User: How can a nanobody grip a surface where oily and aromatic side chains lie among charged ones? That is the problem at this site on aminodeoxychorismate/anthranilate synthase component II from Flavobacteriales.

Target: MSKLIIIDNYDSFTYNLVHYLEPYCKELLVFRNDRILHNKISNNHKILLSPGPGLPSDNEELLKVIDKYYLTNNILGVCLGFQAIGEYFGASLFNLQKVRHGIQTKLQVLNHEILFKDLPQNFLIGHYHSWIIKNLPNFFVVSAVDYENNVMAFKHKDLNIYGIQFHPESILTENGQQILKNWIKS

Starting nanobody: QVQLQESGGGLVQAGGSLRLSCAASGQTSSINAMGWFRQAPGKEREFVALIFIKIDKIYYADSVQGRFTISRDNAETTVYLQMNSLKPEDTAVYYCAALLSLGGGGSPFGWYWGQGTQVTVSS

Here is the predicted structure of the unmutated complex.
Amino acid sequence: MSKLIIIDNYDSFTYNLVHYLEPYCKELLVFRNDRILHNKISNNHKILLSPGPGLPSDNEELLKVIDKYYLTNNILGVCLGFQAIGEYFGASLFNLQKVRHGIQTKLQVLNHEILFKDLPQNFLIGHYHSWIIKNLPNFFVVSAVDYENNVMAFKHKDLNIYGIQFHPESILTENGQQILKNWIKS
Amino acid sequence: QVQLQESGGGLVQAGGSLRLSCAASGQTSSINAMGWFRQAPGKEREFVALIFIKIDKIYYADSVQGRFTISRDNAETTVYLQMNSLKPEDTAVYYCAALLSLGGGGSPFGWYWGQGTQVTVSS
Repeated sequence: MSKLIIIDNYDSFTYNLVHYLEPYCKELLVFRNDRILHNKISNNHKILLSPGPGLPSDNEELLKVIDKYYLTNNILGVCLGFQAIGEYFGASLFNLQKVRHGIQTKLQVLNHEILFKDLPQNFLIGHYHSWIIKNLPNFFVVSAVDYENNVMAFKHKDLNIYGIQFHPESILTENGQQILKNWIKS
Repeated sequence: QVQLQESGGGLVQAGGSLRLSCAASGQTSSINAMGWFRQAPGKEREFVALIFIKIDKIYYADSVQGRFTISRDNAETTVYLQMNSLKPEDTAVYYCAALLSLGGGGSPFGWYWGQGTQVTVSS
């Protein structure tokens, strides 16, 4: 039913995202962040910004995608993509003292609209990151936090812009496929 | 290629008012949003108020809602922040900020910042 663009930030898990989302798509195109064919992207596409190495400042093409499409398209950012959306809109990035790579923590859902529709208030999520966002402007609703109150998910109050810090495509994340399904069918 | 000049800061008693202004110059047609952030000593810079021009929306931080009003003079590309009922907690350097779009011809994008203007609210 949906038309989907995945912006692949050279992420080793992009195939898992394709696999989980493909059943809900009548069109699914994957572009590497340095090879985006903008003439194939229309305003009825949903856009997923994949995880990837580095920081948003290392991925200027990712920031350009956000800039070009945030007014017209439904966008979900995952991990690096989450951080890029946050930073683009004025949030700050902070380095964690301990890297979270391949670990689970408990997510607390604060707002069930869209991403967390019909999901439990708490469940385990998989982490593969050393950076978090802080000072998220309040034109975003914080949708979920971890046990230290770090922002783990958000949505824009007026635009169809979403972010999740954890990896819904990871085996370590409970309900990850349902989160992706909730977004793509929104 | 956008320059932002703030003015209007100063010292004021608690309960008082100040009006900040920010004039934008240069390639101002690329501005998607304009507004104000602030930074108190020892704290991170925080959002205060923003006009998202392209969607005609105004946003305020919870801490200033109902006390501060942001407005814009379209003819001069100037943004104002009317700050009423000021509290000592409002003491900070206030930065004008503009979010520029990436134009089709490779125009600059990202946030541009003014030099800041000090607001001090004494008790």

Reply: It has to cover the nonpolar patches while giving nearby charges partners or access to water. Every structure and binding effect here is computed, not measured. Numbering runs sequentially along each chain, without an antibody scheme. Each round mutates the nanobody incumbent, the best design so far.

User: In CDR3, S101 only grazes the target's D67. What does S101N do?

Reply: Predicted affinity is lower. N101 finds no steady partner, and the binder's neighboring L102 leaves target K64, so asparagine may unsettle the loop.

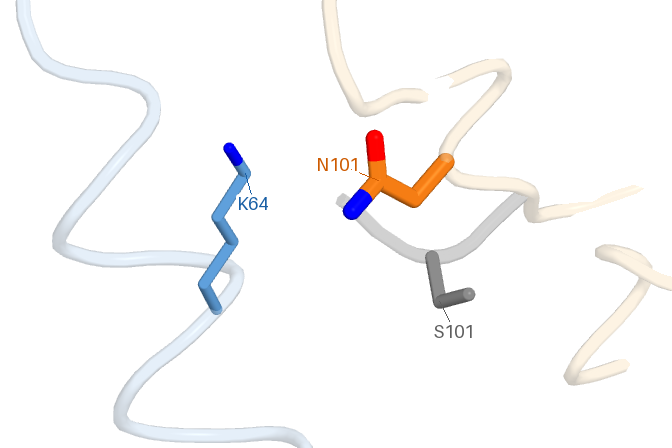
S101N near target K64, with the old binder overlaid on the new pose, the old side chain gray, the new orange and target residues blue. Here and below, any dashes link polar atoms that lie close in one sampled model; a bond that most other predictions lack is treated as absent in the text.

User: Y59 in CDR2 lies against target F139 and D158, hydrogen-bonding to the latter. What about Y59W?

Reply: It lowers predicted affinity. W59 keeps that bond but packs on target H156 and L159 instead. Contacts shift for several other binder residues, suggesting that the larger ring disturbs the fit.

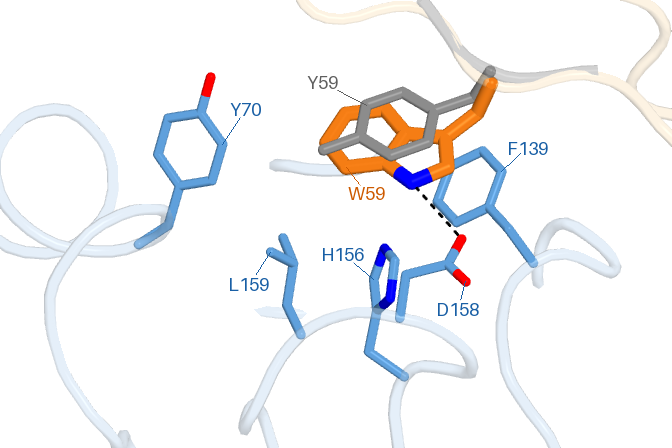
Y59W with target Y70, F139, H156, D158 and L159, the old binder overlaid on the new pose.

User: F52, also in CDR2, nestles against the target's Y70, F89 and F139. And F52G?

Reply: Predicted affinity falls. Glycine makes no lasting contact, probably leaving a gap among those aromatic rings.

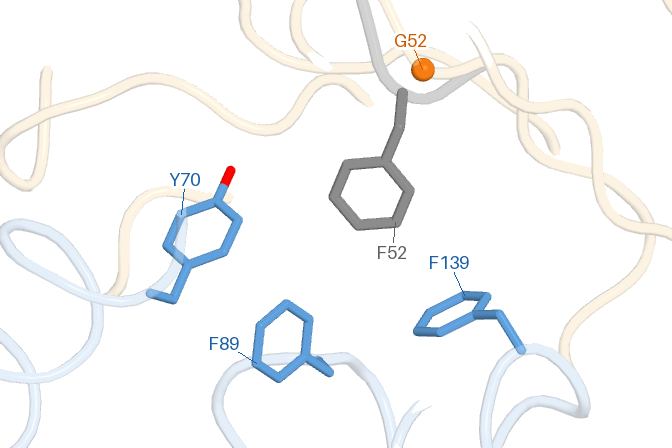
F52G with target Y70, F89 and F139.

User: K57 in CDR2 rests on target D158 and forms a salt bridge with it. How does K57N fare?

Reply: Predicted affinity is lower. The shorter, neutral asparagine only brushes that aspartate and cannot pair with its charge.

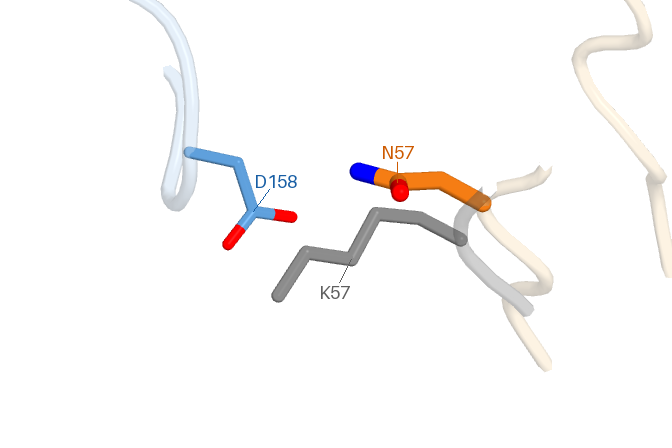
K57N with target D158.

User: CDR1's N32 hydrogen-bonds to target Y70. What happens with N32V?

Reply: Predicted affinity is about level, so the incumbent stays. Valine hardly reaches that tyrosine, and binder F52 loses target F139. The hydrogen bond seems dispensable.

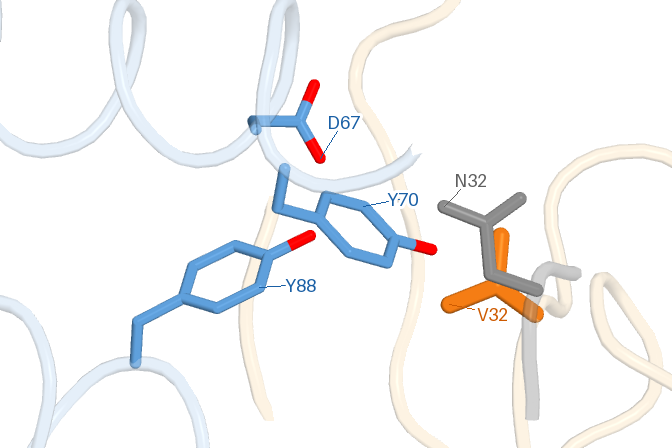
N32V with target D67, Y70 and Y88.

User: Back to the lysine paired with target D158: K57G?

Reply: Predicted affinity is far lower. G57 has no stable contact. Beyond removing the charge, glycine may loosen the backbone, which could explain why it costs more than asparagine.

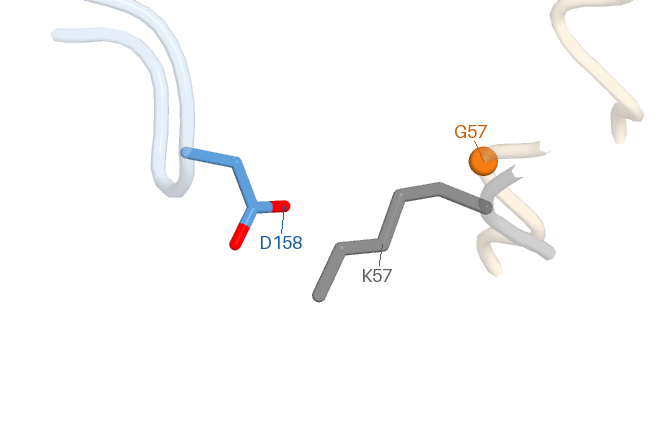
K57G with target D158.

User: F52L puts leucine where the ring meets target Y70, F89 and F139. What follows?

Reply: The model gives lower affinity. L52 loses those partners and merely skims target H156. Hydrophobicity alone appears insufficient without the ring's size and flat shape.

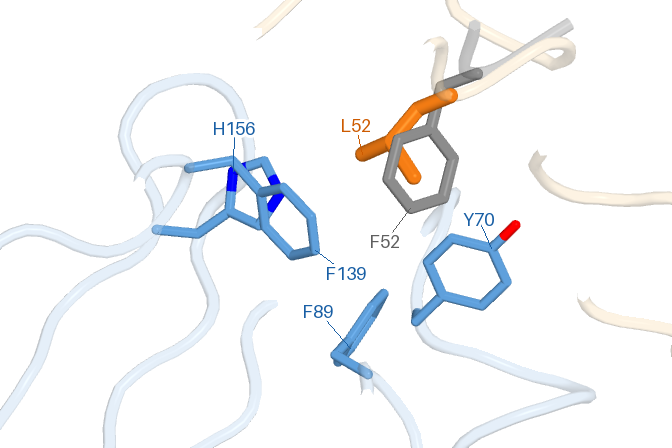
F52L with target Y70, F89, F139 and H156.

User: What of S101R, replacing the serine that lightly touches target D67?

Reply: Predicted affinity is essentially unchanged. Arginine brushes target D67, K68 and L71 without forming a salt bridge, so its charge apparently goes unused. Packing on target G90 passes from binder W111 to F37.

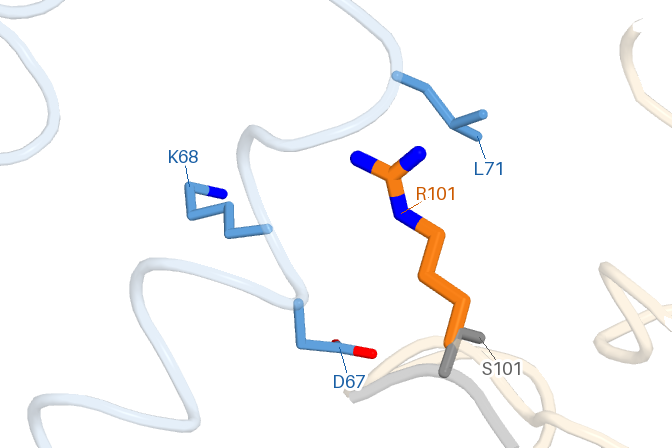
S101R with target D67, K68 and L71.

User: And S101Q, at the same loose contact?

Reply: Again, predicted affinity holds steady. Q101 hydrogen-bonds to the backbone of target D67, and binder L99 gains target F89, but binder L102 loses target K64. These may cancel out.

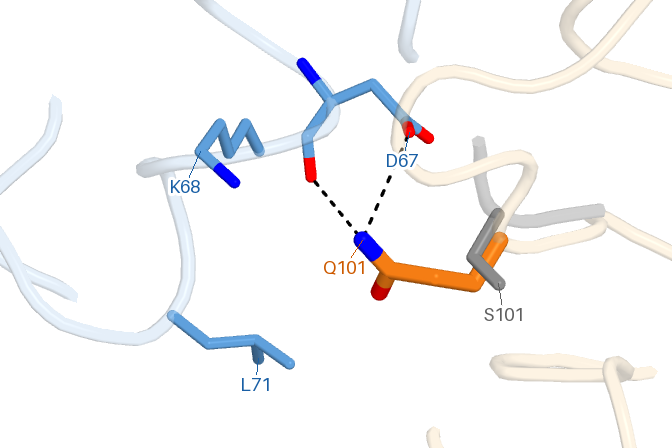
S101Q with target D67, K68 and L71.

User: F109 in CDR3 leans on the target's helical L63 and K64. What does F109I bring?

Reply: Higher predicted affinity, making this the incumbent. I109 keeps both partners, adds target D67 and Y88, and hydrogen-bonds through its backbone to target E60. The compact, branched side chain probably lets the loop settle closer. Binder W111 also gains a bond to the backbone of target E87, although binder K57 loses its salt bridge in this model.

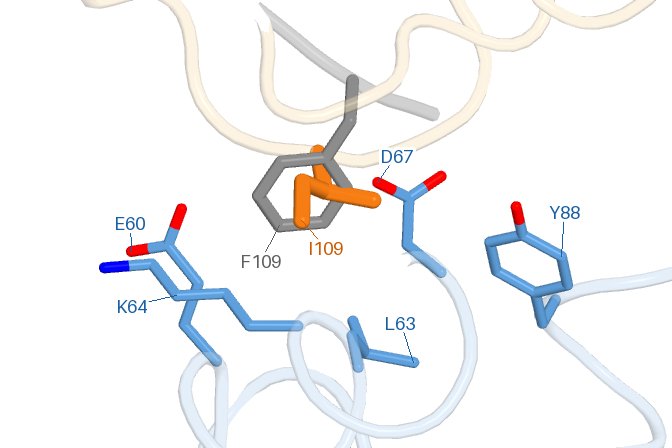
F109I with target E60, L63, K64, D67 and Y88.

User: Y59 now packs on target F139 and hydrogen-bonds to D158. What about Y59R?

Reply: Predicted affinity is much lower, and the complex cannot be modelled reliably, so its contacts offer no explanation. A positive charge near the aspartate does not seem to substitute for tyrosine.

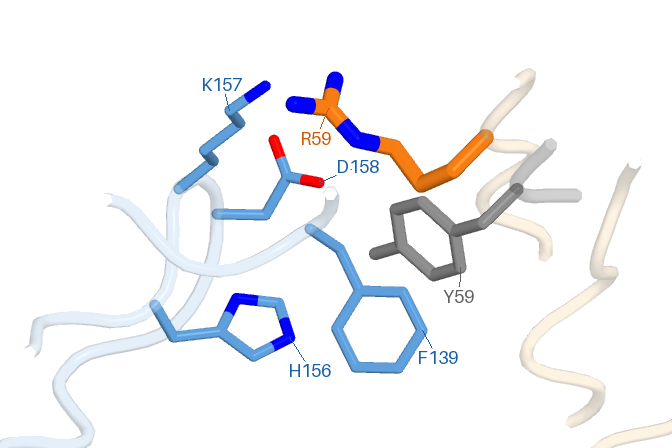
Y59R with target F139, H156, K157 and D158.

User: In the incumbent's CDR3, L102 only skims target K64 and D67. How does L102W do?

Reply: Predicted affinity barely moves. W102 lies against target K64 and K68, and its backbone bonds to D67. Covering flexible, probably exposed lysines may be worth little.

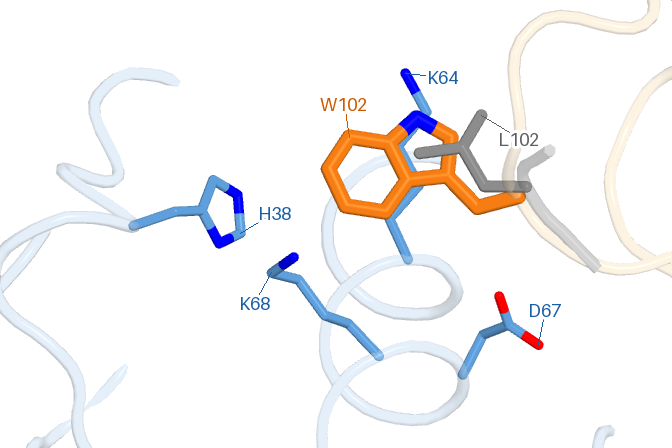
L102W with target H38, K64, D67 and K68.

User: S101 still just brushes target D67. And S101T?

Reply: Predicted affinity stays similar. Threonine packs on that aspartate, but an extra methyl beside a charged residue probably offers little.

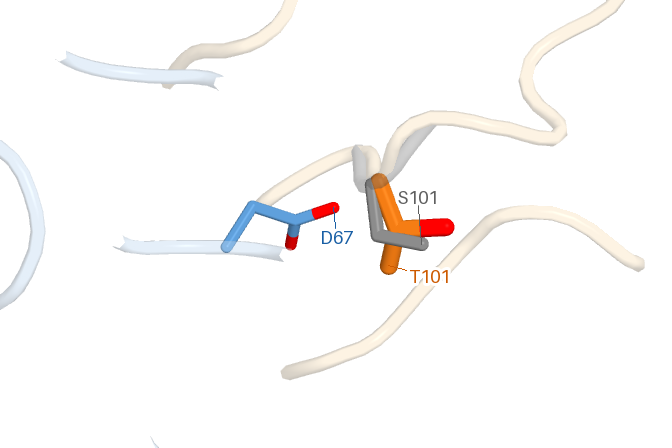
S101T with target D67.

User: What if L102F replaces the leucine grazing target K64 and D67?

Reply: There is no real change in predicted affinity. F102 packs on the lysine and makes a backbone bond to the aspartate. As with tryptophan, added bulk seems merely tolerated.

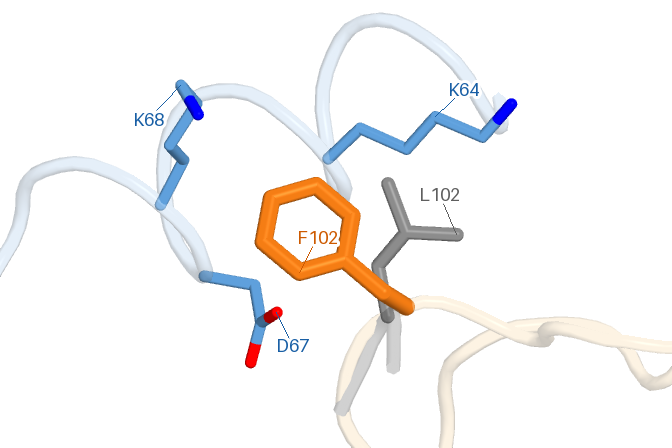
L102F with target K64, D67 and K68.

User: CDR2's K54 sits against target L71. What does K54R do?

Reply: Predicted affinity rises, and the mutation joins F109I in the incumbent. R54 forms a salt bridge with target D67, hydrogen-bonds to its backbone and packs on target Y70. Since the charge is unchanged, arginine's reach and multiple hydrogen-bond donors are the likely advantage.

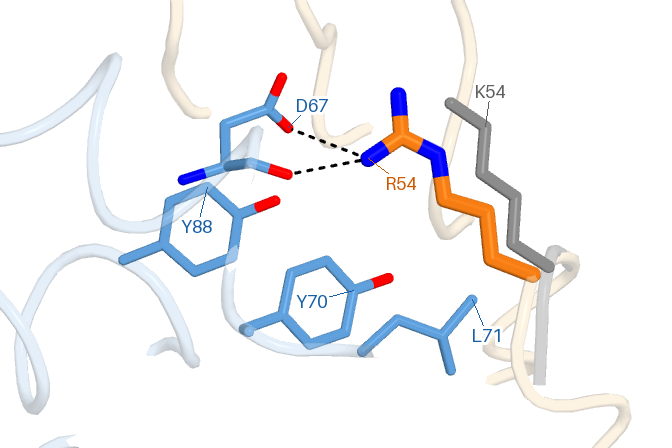
K54R with target D67, Y70, L71 and Y88.

User: Y59 packs on target F139 and D158 and bonds to the aspartate. How about Y59M?

Reply: Predicted affinity drops sharply. Methionine keeps only target F139, which binder F47 and L50 both lose, and binder E44 loses a bond to target N135. The tyrosine may help seat this whole face.

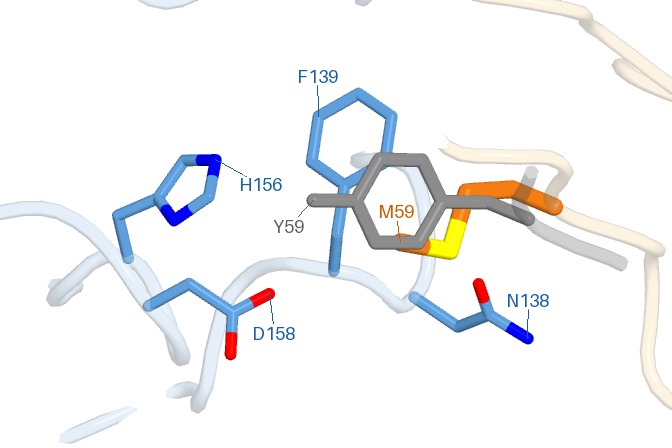
Y59M with target N138, F139, H156 and D158.

User: And Y59S, replacing that same link to target F139 and D158 with a small hydroxyl side chain?

Reply: Predicted affinity is far lower here too. Serine touches target F139 but seems too short to reach D158. The binder also loses framework bonds to target N135 and N138, and I109 comes off target Y88.

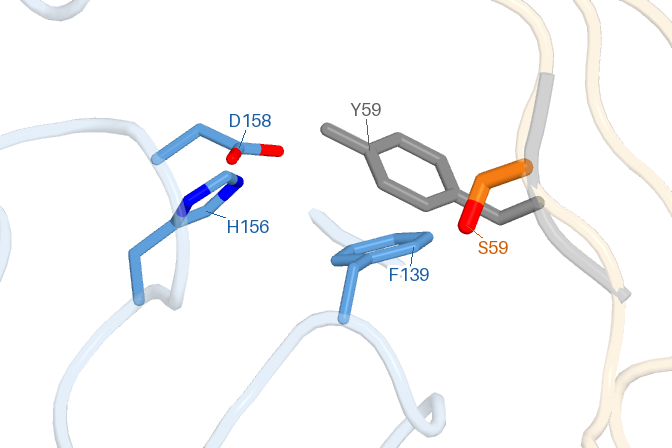
Y59S with target F139, H156 and D158.

User: I55 in CDR2 contacts target L71 and L159. What is the effect of I55L?

Reply: Predicted affinity is higher, so this becomes the incumbent. L55 has the same partners, while binder S101 gains a hydrogen bond to target D67 and binder R54 leaves target Y70. Leucine's branching may fit better, though the contacts do not clearly explain the gain.

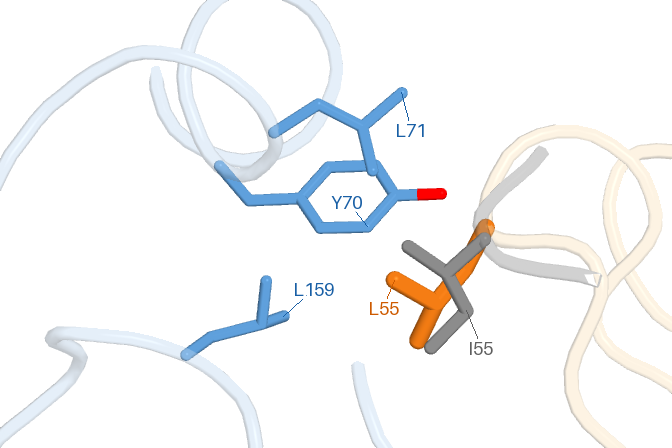
I55L with target Y70, L71 and L159.

User: Which design comes out best overall?

Reply: The one carrying F109I, K54R and I55L. Its predicted affinity is far higher than the starting nanobody's, and its interface is modelled with confidence.

Final nanobody: QVQLQESGGGLVQAGGSLRLSCAASGQTSSINAMGWFRQAPGKEREFVALIFIRLDKIYYADSVQGRFTISRDNAETTVYLQMNSLKPEDTAVYYCAALLSLGGGGSPIGWYWGQGTQVTVSS

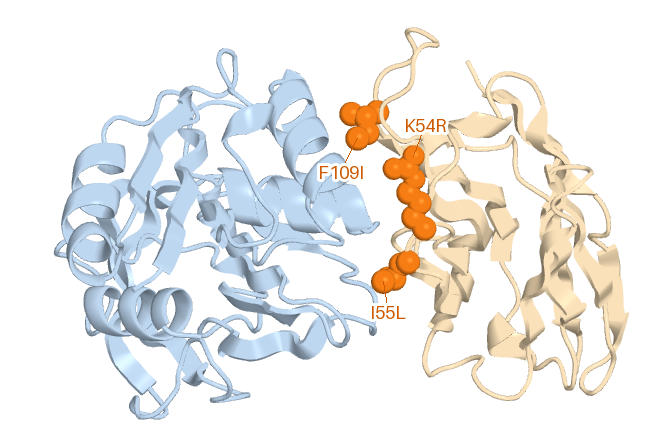
The whole final complex, with the target pale blue, the binder pale orange and side chains that differ from the start as orange spheres.

User: What does this target want from a binder?

Reply: The predictions favor aromatic packing around target F89 and F139, with polar partners for the nearby aspartates. In the binder, that means phenylalanine at 52, tyrosine at 59 to span target F139 and D158, and lysine at 57, whose salt bridge to D158 reappears in the final model. Binder F47 and L50 also cover target F139.

They favor isoleucine at binder position 109 against target L63 and Y88, and leucine at 55 against target L71 and L159. Arginine is preferred at binder position 54, although its bridge to target D67 is not a steady feature of the final model.

The predictions argue against shrinking binder positions 52 or 57, replacing Y59 even with another aromatic, or placing asparagine at 101. The other mutations tried at binder positions 32, 101 and 102 leave predicted affinity about the same, even when they add contacts.